Side-chain substitutions in a minibinder against a HEPN domain protein

The starting design is a 63-residue minibinder that lays two helices and their connecting loop against a mostly helical surface of its target, a HEPN domain-containing protein from the bacterial candidate phyla. All structures and binding effects described here are model predictions, and experiments might show otherwise.

Target sequence: MDYKEVVMYWKKTAEHDFDTMLGLKKLKRYSDCLFFGHIVLEKILKALVVKITKKQSPRIHDLVRLHDLAKLNLSEEYILFLKEVNNFNIATRYPDFKLQFYQVCTRDFTEGYYKRIVALYEMLCQKLK

Starting binder sequence: MTKQEREFAKLLRKARKALIKAKAAEASGIKYDPDEPSPGDEMSVKDALSLVTFFASQLKKLQ

Predicted complex (target, then binder):
Amino acid sequence: MDYKEVVMYWKKTAEHDFDTMLGLKKLKRYSDCLFFGHIVLEKILKALVVKITKKQSPRIHDLVRLHDLAKLNLSEEYILFLKEVNNFNIATRYPDFKLQFYQVCTRDFTEGYYKRIVALYEMLCQKLK
Amino acid sequence: MTKQEREFAKLLRKARKALIKAKAAEASGIKYDPDEPSPGDEMSVKDALSLVTFFASQLKKLQ
């Protein structure tokens, strides 16, 4: 599979999961929504990594590392945001942290991150073009 | 202290315990990968640092 097919794979699966994230938000499934927000950003960043390197993206979940591999050079504000979003994946790896993560994800907490995730995803999609 | 505050404090202690074990392993000359589970713990050093930062921030908001 050439690298252009791999870029398209990551783009399409990111779009699929973005639709899932939107549905979870509408259903008020807040922790699931933010977990998928991490997945969506991971996948679009992987598309950007493949586009710049012309190699398969590494099997990592760390959004900051993917950003660096994609050579995006976003501002520090975006880097700090990616670090925060990483926690939506990391917290689910350990059962007791996961249960408390469900409690953290109130409507207001989720809405704030959701809007920023959508805005960043759309920006990254434009960079992919 | 509220129940939620007690739960967050408990999680912070658990994550800090993983960091302490990693530091002890370094002092003993044991090599480890920060992306892999720490020696004697299920939690990686990288994950523990991230979770300490995150849940400490959430606990502060409750206080």
């Amino acid at each position: 599979m050439d690298y252009k097919e791999v870029v398209m794979y990551w783009k399409k699966t990111a779009e699929h999961d973005f639709d899932t994230m939107l549905g979870l938000k509408k259903l008020k499934r807040y922790s699931d929504c933010l977990f998928f927000g991490h997945i969506v950003l991971e996948k679009i960043l992987k598309a950007l990594v493949v586009k710049i390197t012309k190699k398969q993206s590494p099997r990592i979940h760390d959004l900051v590392r993917l950003h660096d591999l994609a050579k995006l050079n976003l501002s520090e504000e975006y880097i700090l945001f990616l670090k925060e979003v990483n926690n939506f994946n990391i917290a689910t790896r350990y059962p007791d942290f996961k249960l408390q993560f469900y409690q953290v994800c109130t409507r207001d907490f989720t809405e704030g991150y959701y809007k920023r995730i959508v805005a960043l995803y759309e920006m990254l999609c434009q960079k992919l073009k | 202290m509220t129940k939620q505050e007690r739960e967050f404090a408990k999680l912070l202690r658990k994550a800090r315990k993983a960091l302490i074990k990693a530091k002890a392993a370094e002092a003993s000359g044991i090599k480890y990968d920060p992306d892999e589970p720490s020696p004697g713990d299920e939690m990686s050093v990288k994950d523990a640092l991230s979770l300490v930062t995150f849940f400490a921030s959430q606990l502060k908001k409750l206080q």

Target F97 lies at the center of the site, surrounded by the binder's L11, K14 and A15 from the first helix, M43 from the loop, and L51 and F55 from the second helix. Around this core, binder K14, K46 and D47 form salt bridges with target D96, D62 and R93, respectively. Each mutant is built on and compared with the best design so far, called the reference.

As long as K46→N is included, the binder is expected to underperform the reference. Lysine at this second-helix position pairs with target D62, although the positive target R65 is also close. The shorter, neutral asparagine makes no lasting contact, suggesting that the salt bridge is worth more than any repulsion it brings.

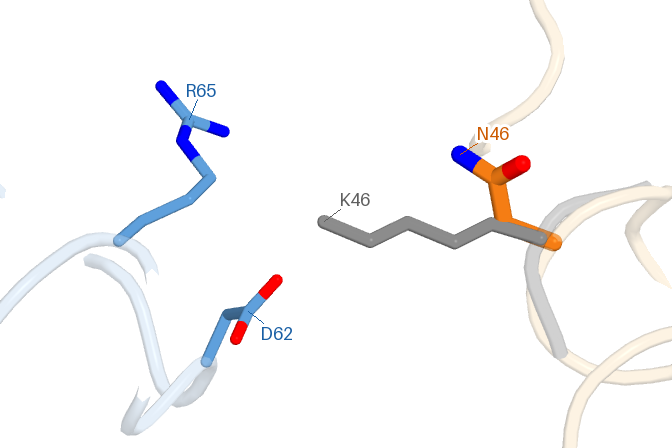
K46→N near target D62 and R65, with the old side chain in gray, the new one in orange and target residues in blue. Dashes in these pictures mark polar contacts in a single prediction; the text counts only contacts that most of the models share.

In simulations of the complex, the L51→Y mutant binds far less favorably than the reference. Binder L51 fits among target I90, A91, Y94 and F97, whereas the mutant cannot be placed reliably on the target. A tyrosine ring is probably too bulky for this hollow.

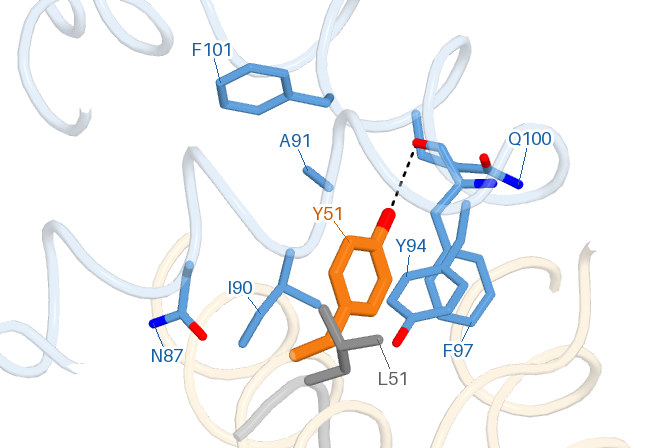
L51→Y among target I90, A91, Y94 and F97.

When introduced into this binder, K46→A impairs predicted binding. As with asparagine, the bridge to target D62 disappears and binder A15 loses touch with target F97. Two different replacements giving the same result point to the missing lysine as the cause.

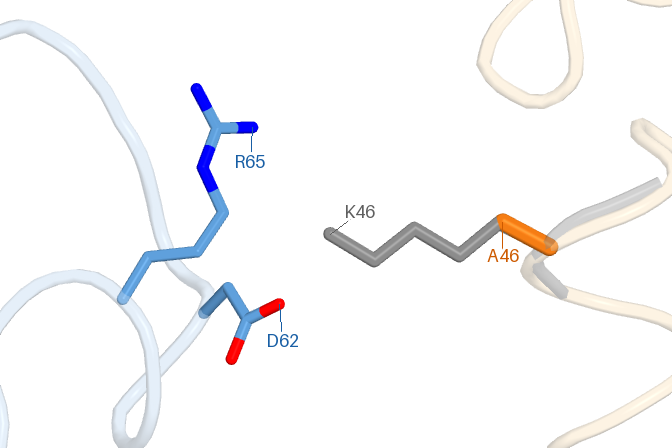
K46→A near target D62 and R65.

According to the model, M43→I likely diminishes binding greatly. The loop methionine rests against target Y94 and F97, and with isoleucine no dependable binding arrangement emerges. Both side chains are hydrophobic, so isoleucine's branched shape may be awkward in this particular setting, but the contacts do not settle the matter.

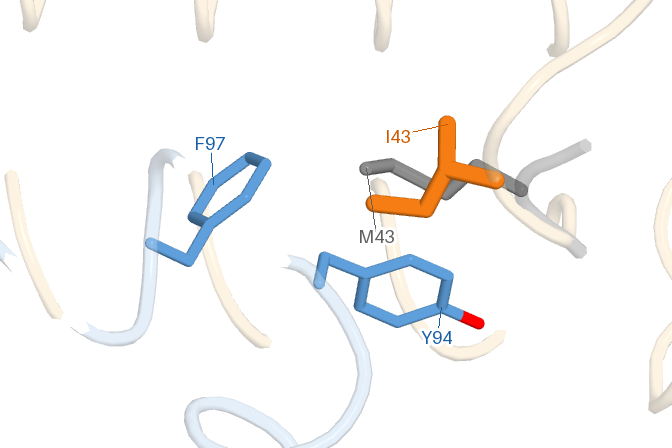
M43→I beside target Y94 and F97.

For Q4→H + F8→D, the prediction is reduced binding. In the first helix, the histidine gains a hydrogen bond to the backbone of target V104, while the aspartate gives up most of phenylalanine's packing against target Q100 and V104. The binder shifts, and its K14 loses the salt bridge to target D96. Placing a charge beside a valine is a plausible cost, though the two substitutions are not separated.

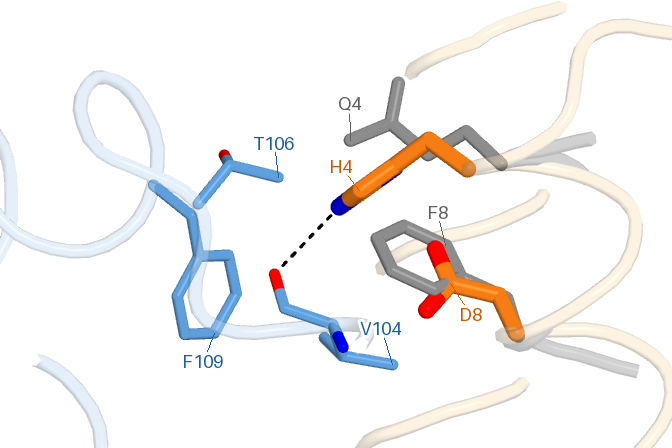
Q4→H + F8→D near target V104, T106 and F109, with the old binder overlaid on the new pose.

With S28→A included, the binder is expected to outbind the reference by a wide margin, and this mutant becomes the new reference. Neither residue at this first-helix position makes steady contact with the target, yet the binder settles differently: its Q4 bonds to the backbone of target V104, and its F8 moves from target Q100 to F109. Alanine favors a helix more than serine does and may stabilize the fold, but no direct contact explains the gain.

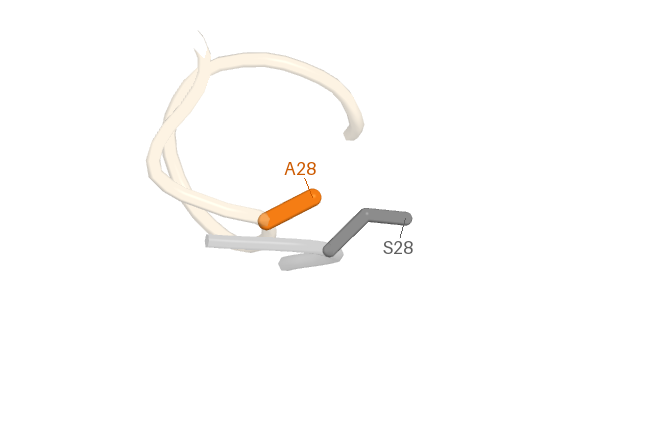
S28→A, with the old binder overlaid on the new pose.

In the simulated complex, the Q4→L mutant binds about as favorably as the reference, so glutamine stays. Leucine replaces the hydrogen bond to the backbone of target V104 with nonpolar packing on the same residue, apparently an even exchange.

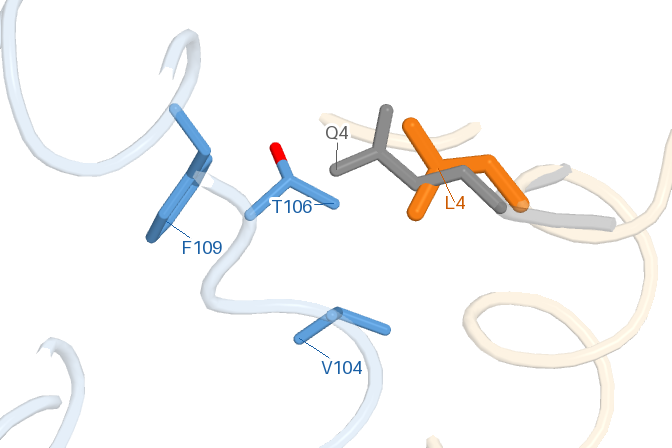
Q4→L near target V104, T106 and F109.

Introduced together, F8→Y + L51→D severely impair predicted binding. The binder takes a different pose, with position 8 moving from target V104 and F109 to F97 and Q100. At position 51, aspartate leaves leucine's largely nonpolar pocket to pair with target R93 and bond to target Y94. The cost of burying a charge could explain this rearrangement, although the tyrosine may contribute too.

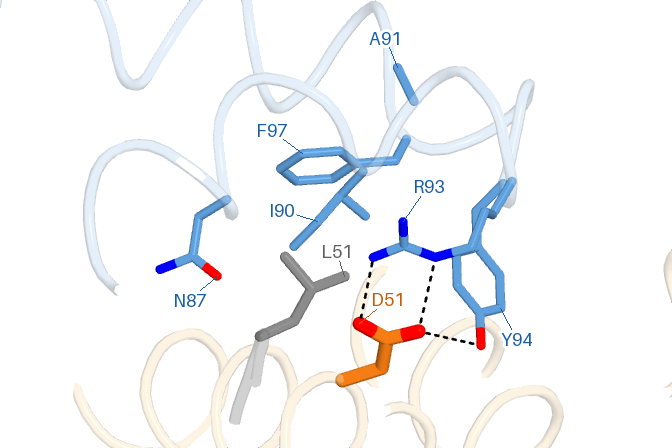
L51→D with target I90, A91, R93, Y94 and F97.

From what the model says, M43→A + D47→Y likely diminishes binding. Alanine lacks methionine's reach to target Y94 and F97. In the second helix, tyrosine trades aspartate's salt bridge to target R93 and hydrogen bond to target Y94 for packing on both and a bond to the backbone of target I90. Either substitution could account for the decline.

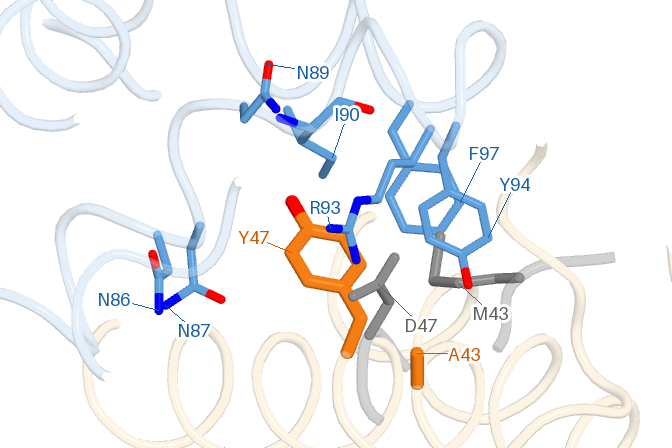
M43→A + D47→Y with target I90, R93, Y94 and F97.

For M43→I + D47→Q, the prediction is essentially unchanged binding, and the reference stands. Isoleucine now covers target Y94 and F97 as methionine does, while glutamine keeps the hydrogen bond to target Y94 without the bridge to target R93. The earlier penalty for isoleucine therefore seems to depend on context, which here includes both S28→A and D47→Q.

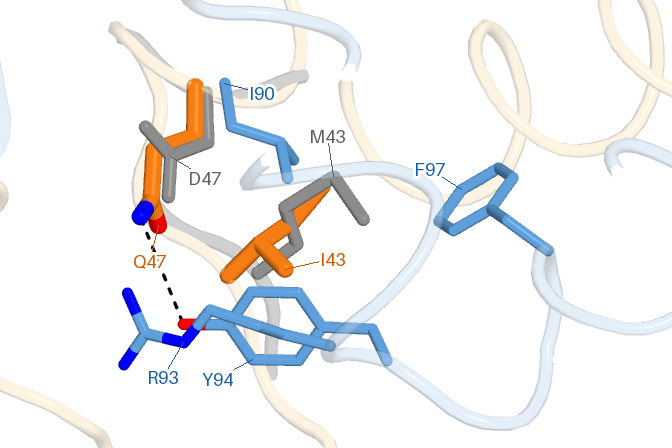
M43→I + D47→Q with target I90, R93, Y94 and F97.

Carrying K14→R + A18→E, the binder is expected to track the reference closely, and neither substitution is kept. Arginine preserves lysine's hydrogen bond to the backbone of target D96, though not the one to target Q100. Glutamate brings a like charge near target D96, but both first-helix positions still touch target F97, which may be why little changes.

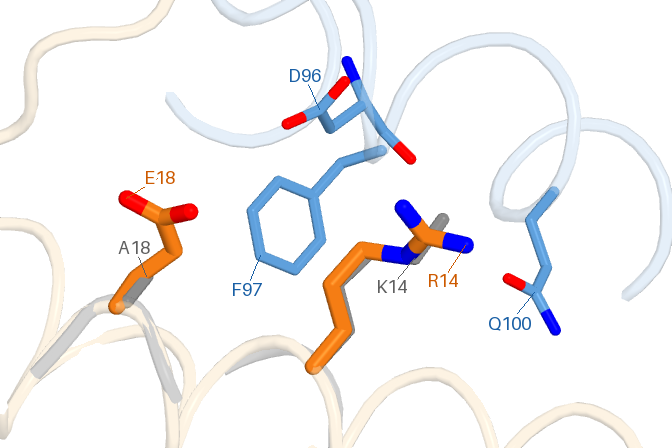
K14→R + A18→E beside target D96, F97 and Q100.

In simulations, the P37→Q + F54→K mutant binds far less favorably than the reference. Binder P37 in the loop leans on target Y94, and binder F54 in the second helix nests among target E84, N87, F88, F109 and Y113. The mutant has no reliable placement. Lysine is probably a poor match for that aromatic pocket, but removing proline may also loosen the loop.

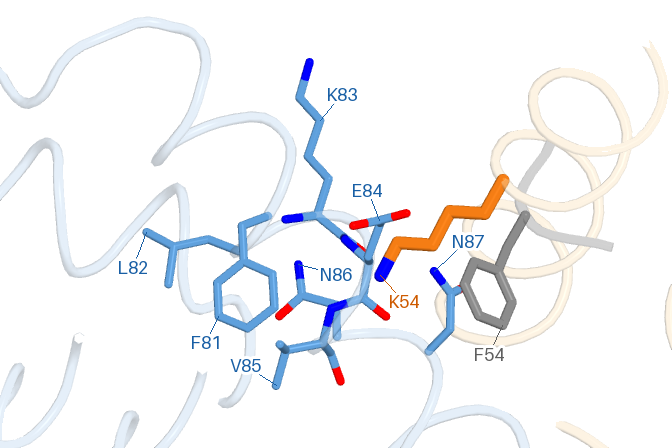
F54→K near target K83, E84 and N87, with the mutant overlaid on the earlier design's pose.

When introduced into this binder, E7→N + D47→N improves predicted binding, and the pair enters the reference. Binder N7 keeps glutamate's hydrogen bond to target Q100 and packs against target V104 instead of Q103. Binder N47 retains the contacts with target I90 and Y94 but not the bridge to R93, which thus appears dispensable. In the loop, binder E36 now pairs with target R59, and binder D41 approaches target D96. Neither substitution can be credited alone.

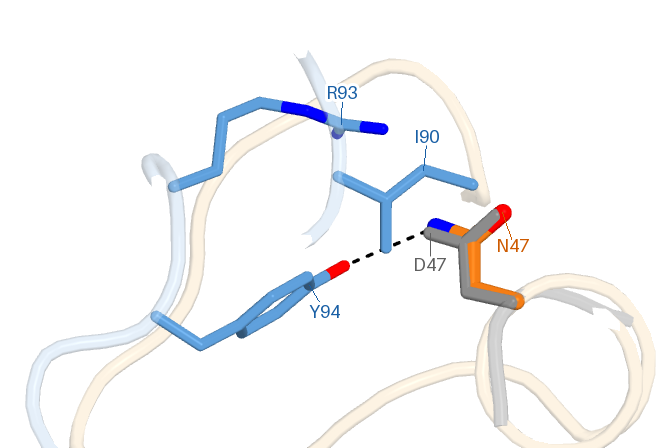
D47→N with target I90, R93 and Y94.

The model indicates that F55→M likely weakens binding a great deal. This second-helix phenylalanine lies against target F97 and F101, and with methionine the binder's position becomes uncertain. A flexible chain, although hydrophobic, presumably cannot replace a broad, rigid ring against aromatic partners.

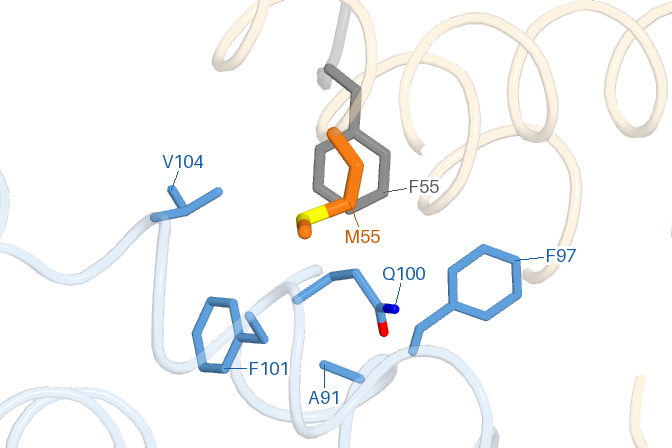
F55→M among target F97, Q100 and F101.

For M43→R, the prediction is weaker binding. Arginine holds no stable contact where methionine covered target Y94 and F97, and the binder loop loses hydrogen bonds to target R93 and H61. A charged side chain appears ill suited to this aromatic patch.

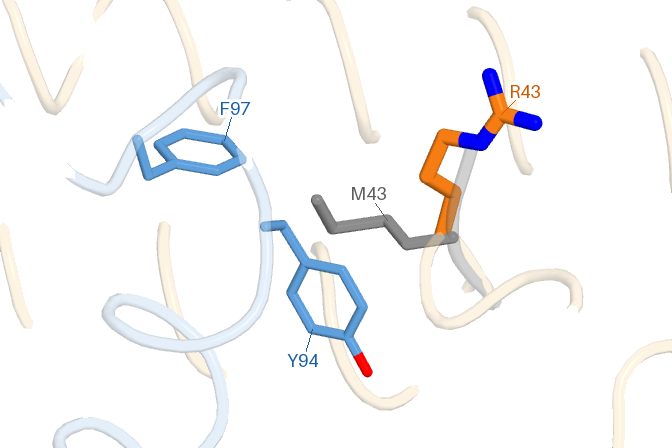
M43→R beside target Y94 and F97.

As long as D41→G is included, the binder is expected to outbind the reference, and this mutant takes its place. The loop aspartate sits against the similarly negative target D96, whereas glycine only grazes target Y94. Relief of repulsion is the likely benefit, perhaps helped by glycine's flexibility, and it comes despite the loss of the bridge between binder E36 and target R59.

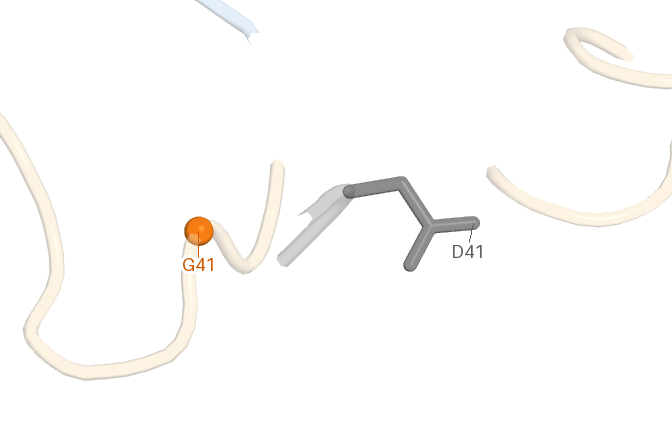
D41→G, with the old binder overlaid on the new pose.

In the simulated complex, the Q4→M mutant binds about as favorably as the reference and is not retained. Methionine packs against target V104 and T106 but forfeits glutamine's hydrogen bond to the target backbone. As with leucine, the gain and loss seem to cancel.

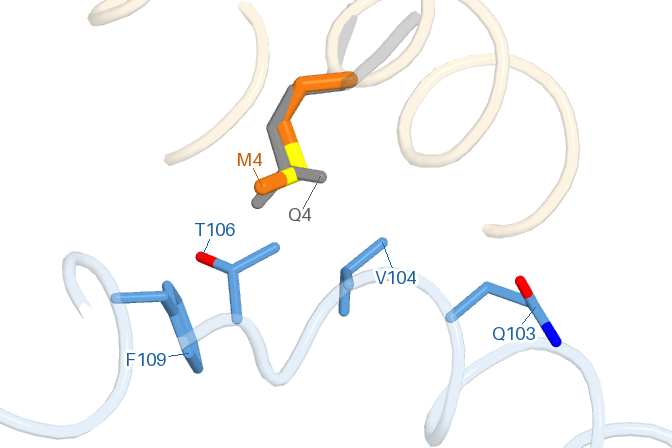
Q4→M near target Q103, V104, T106 and F109.

The best design of the series carries E7→N + S28→A + D41→G + D47→N. It is predicted to bind far better than the starting design, and its interface is modelled with confidence.

Final binder sequence: MTKQERNFAKLLRKARKALIKAKAAEAAGIKYDPDEPSPGGEMSVKNALSLVTFFASQLKKLQ

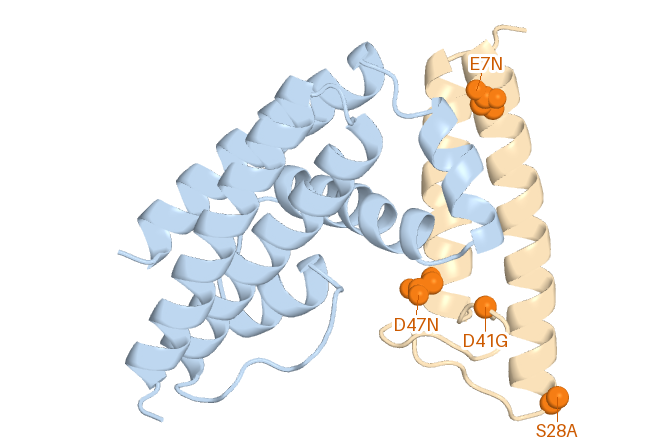
The final complex, with the target in pale blue, the binder in pale orange and side chains that differ from the start as orange spheres.

Against this target, the predictions favor a closely fitted hydrophobic face on the binder's second helix: leucine at 51 against target I90, A91 and F97, phenylalanine at 54 among target F88, F109 and Y113, and phenylalanine at 55 against target F97 and F101. Binder F8 and M43 extend that face, with isoleucine tolerated at 43 in only one of the two settings tried.

Around the core, they favor lysine at binder position 46 for target D62, and side chains at 7 and 47 that hydrogen-bond to target Q100 and Y94, with no need for a charge. Alanine is preferred to serine at 28, away from the interface, while position 4 accepts polar or nonpolar residues. The changes to avoid are extra bulk at 51, loss of the ring at 55, a negative charge at 41 beside target D96, and arginine at 43. Charges at 8, 51 and 54 also look unfavorable, although that evidence comes only from double mutants.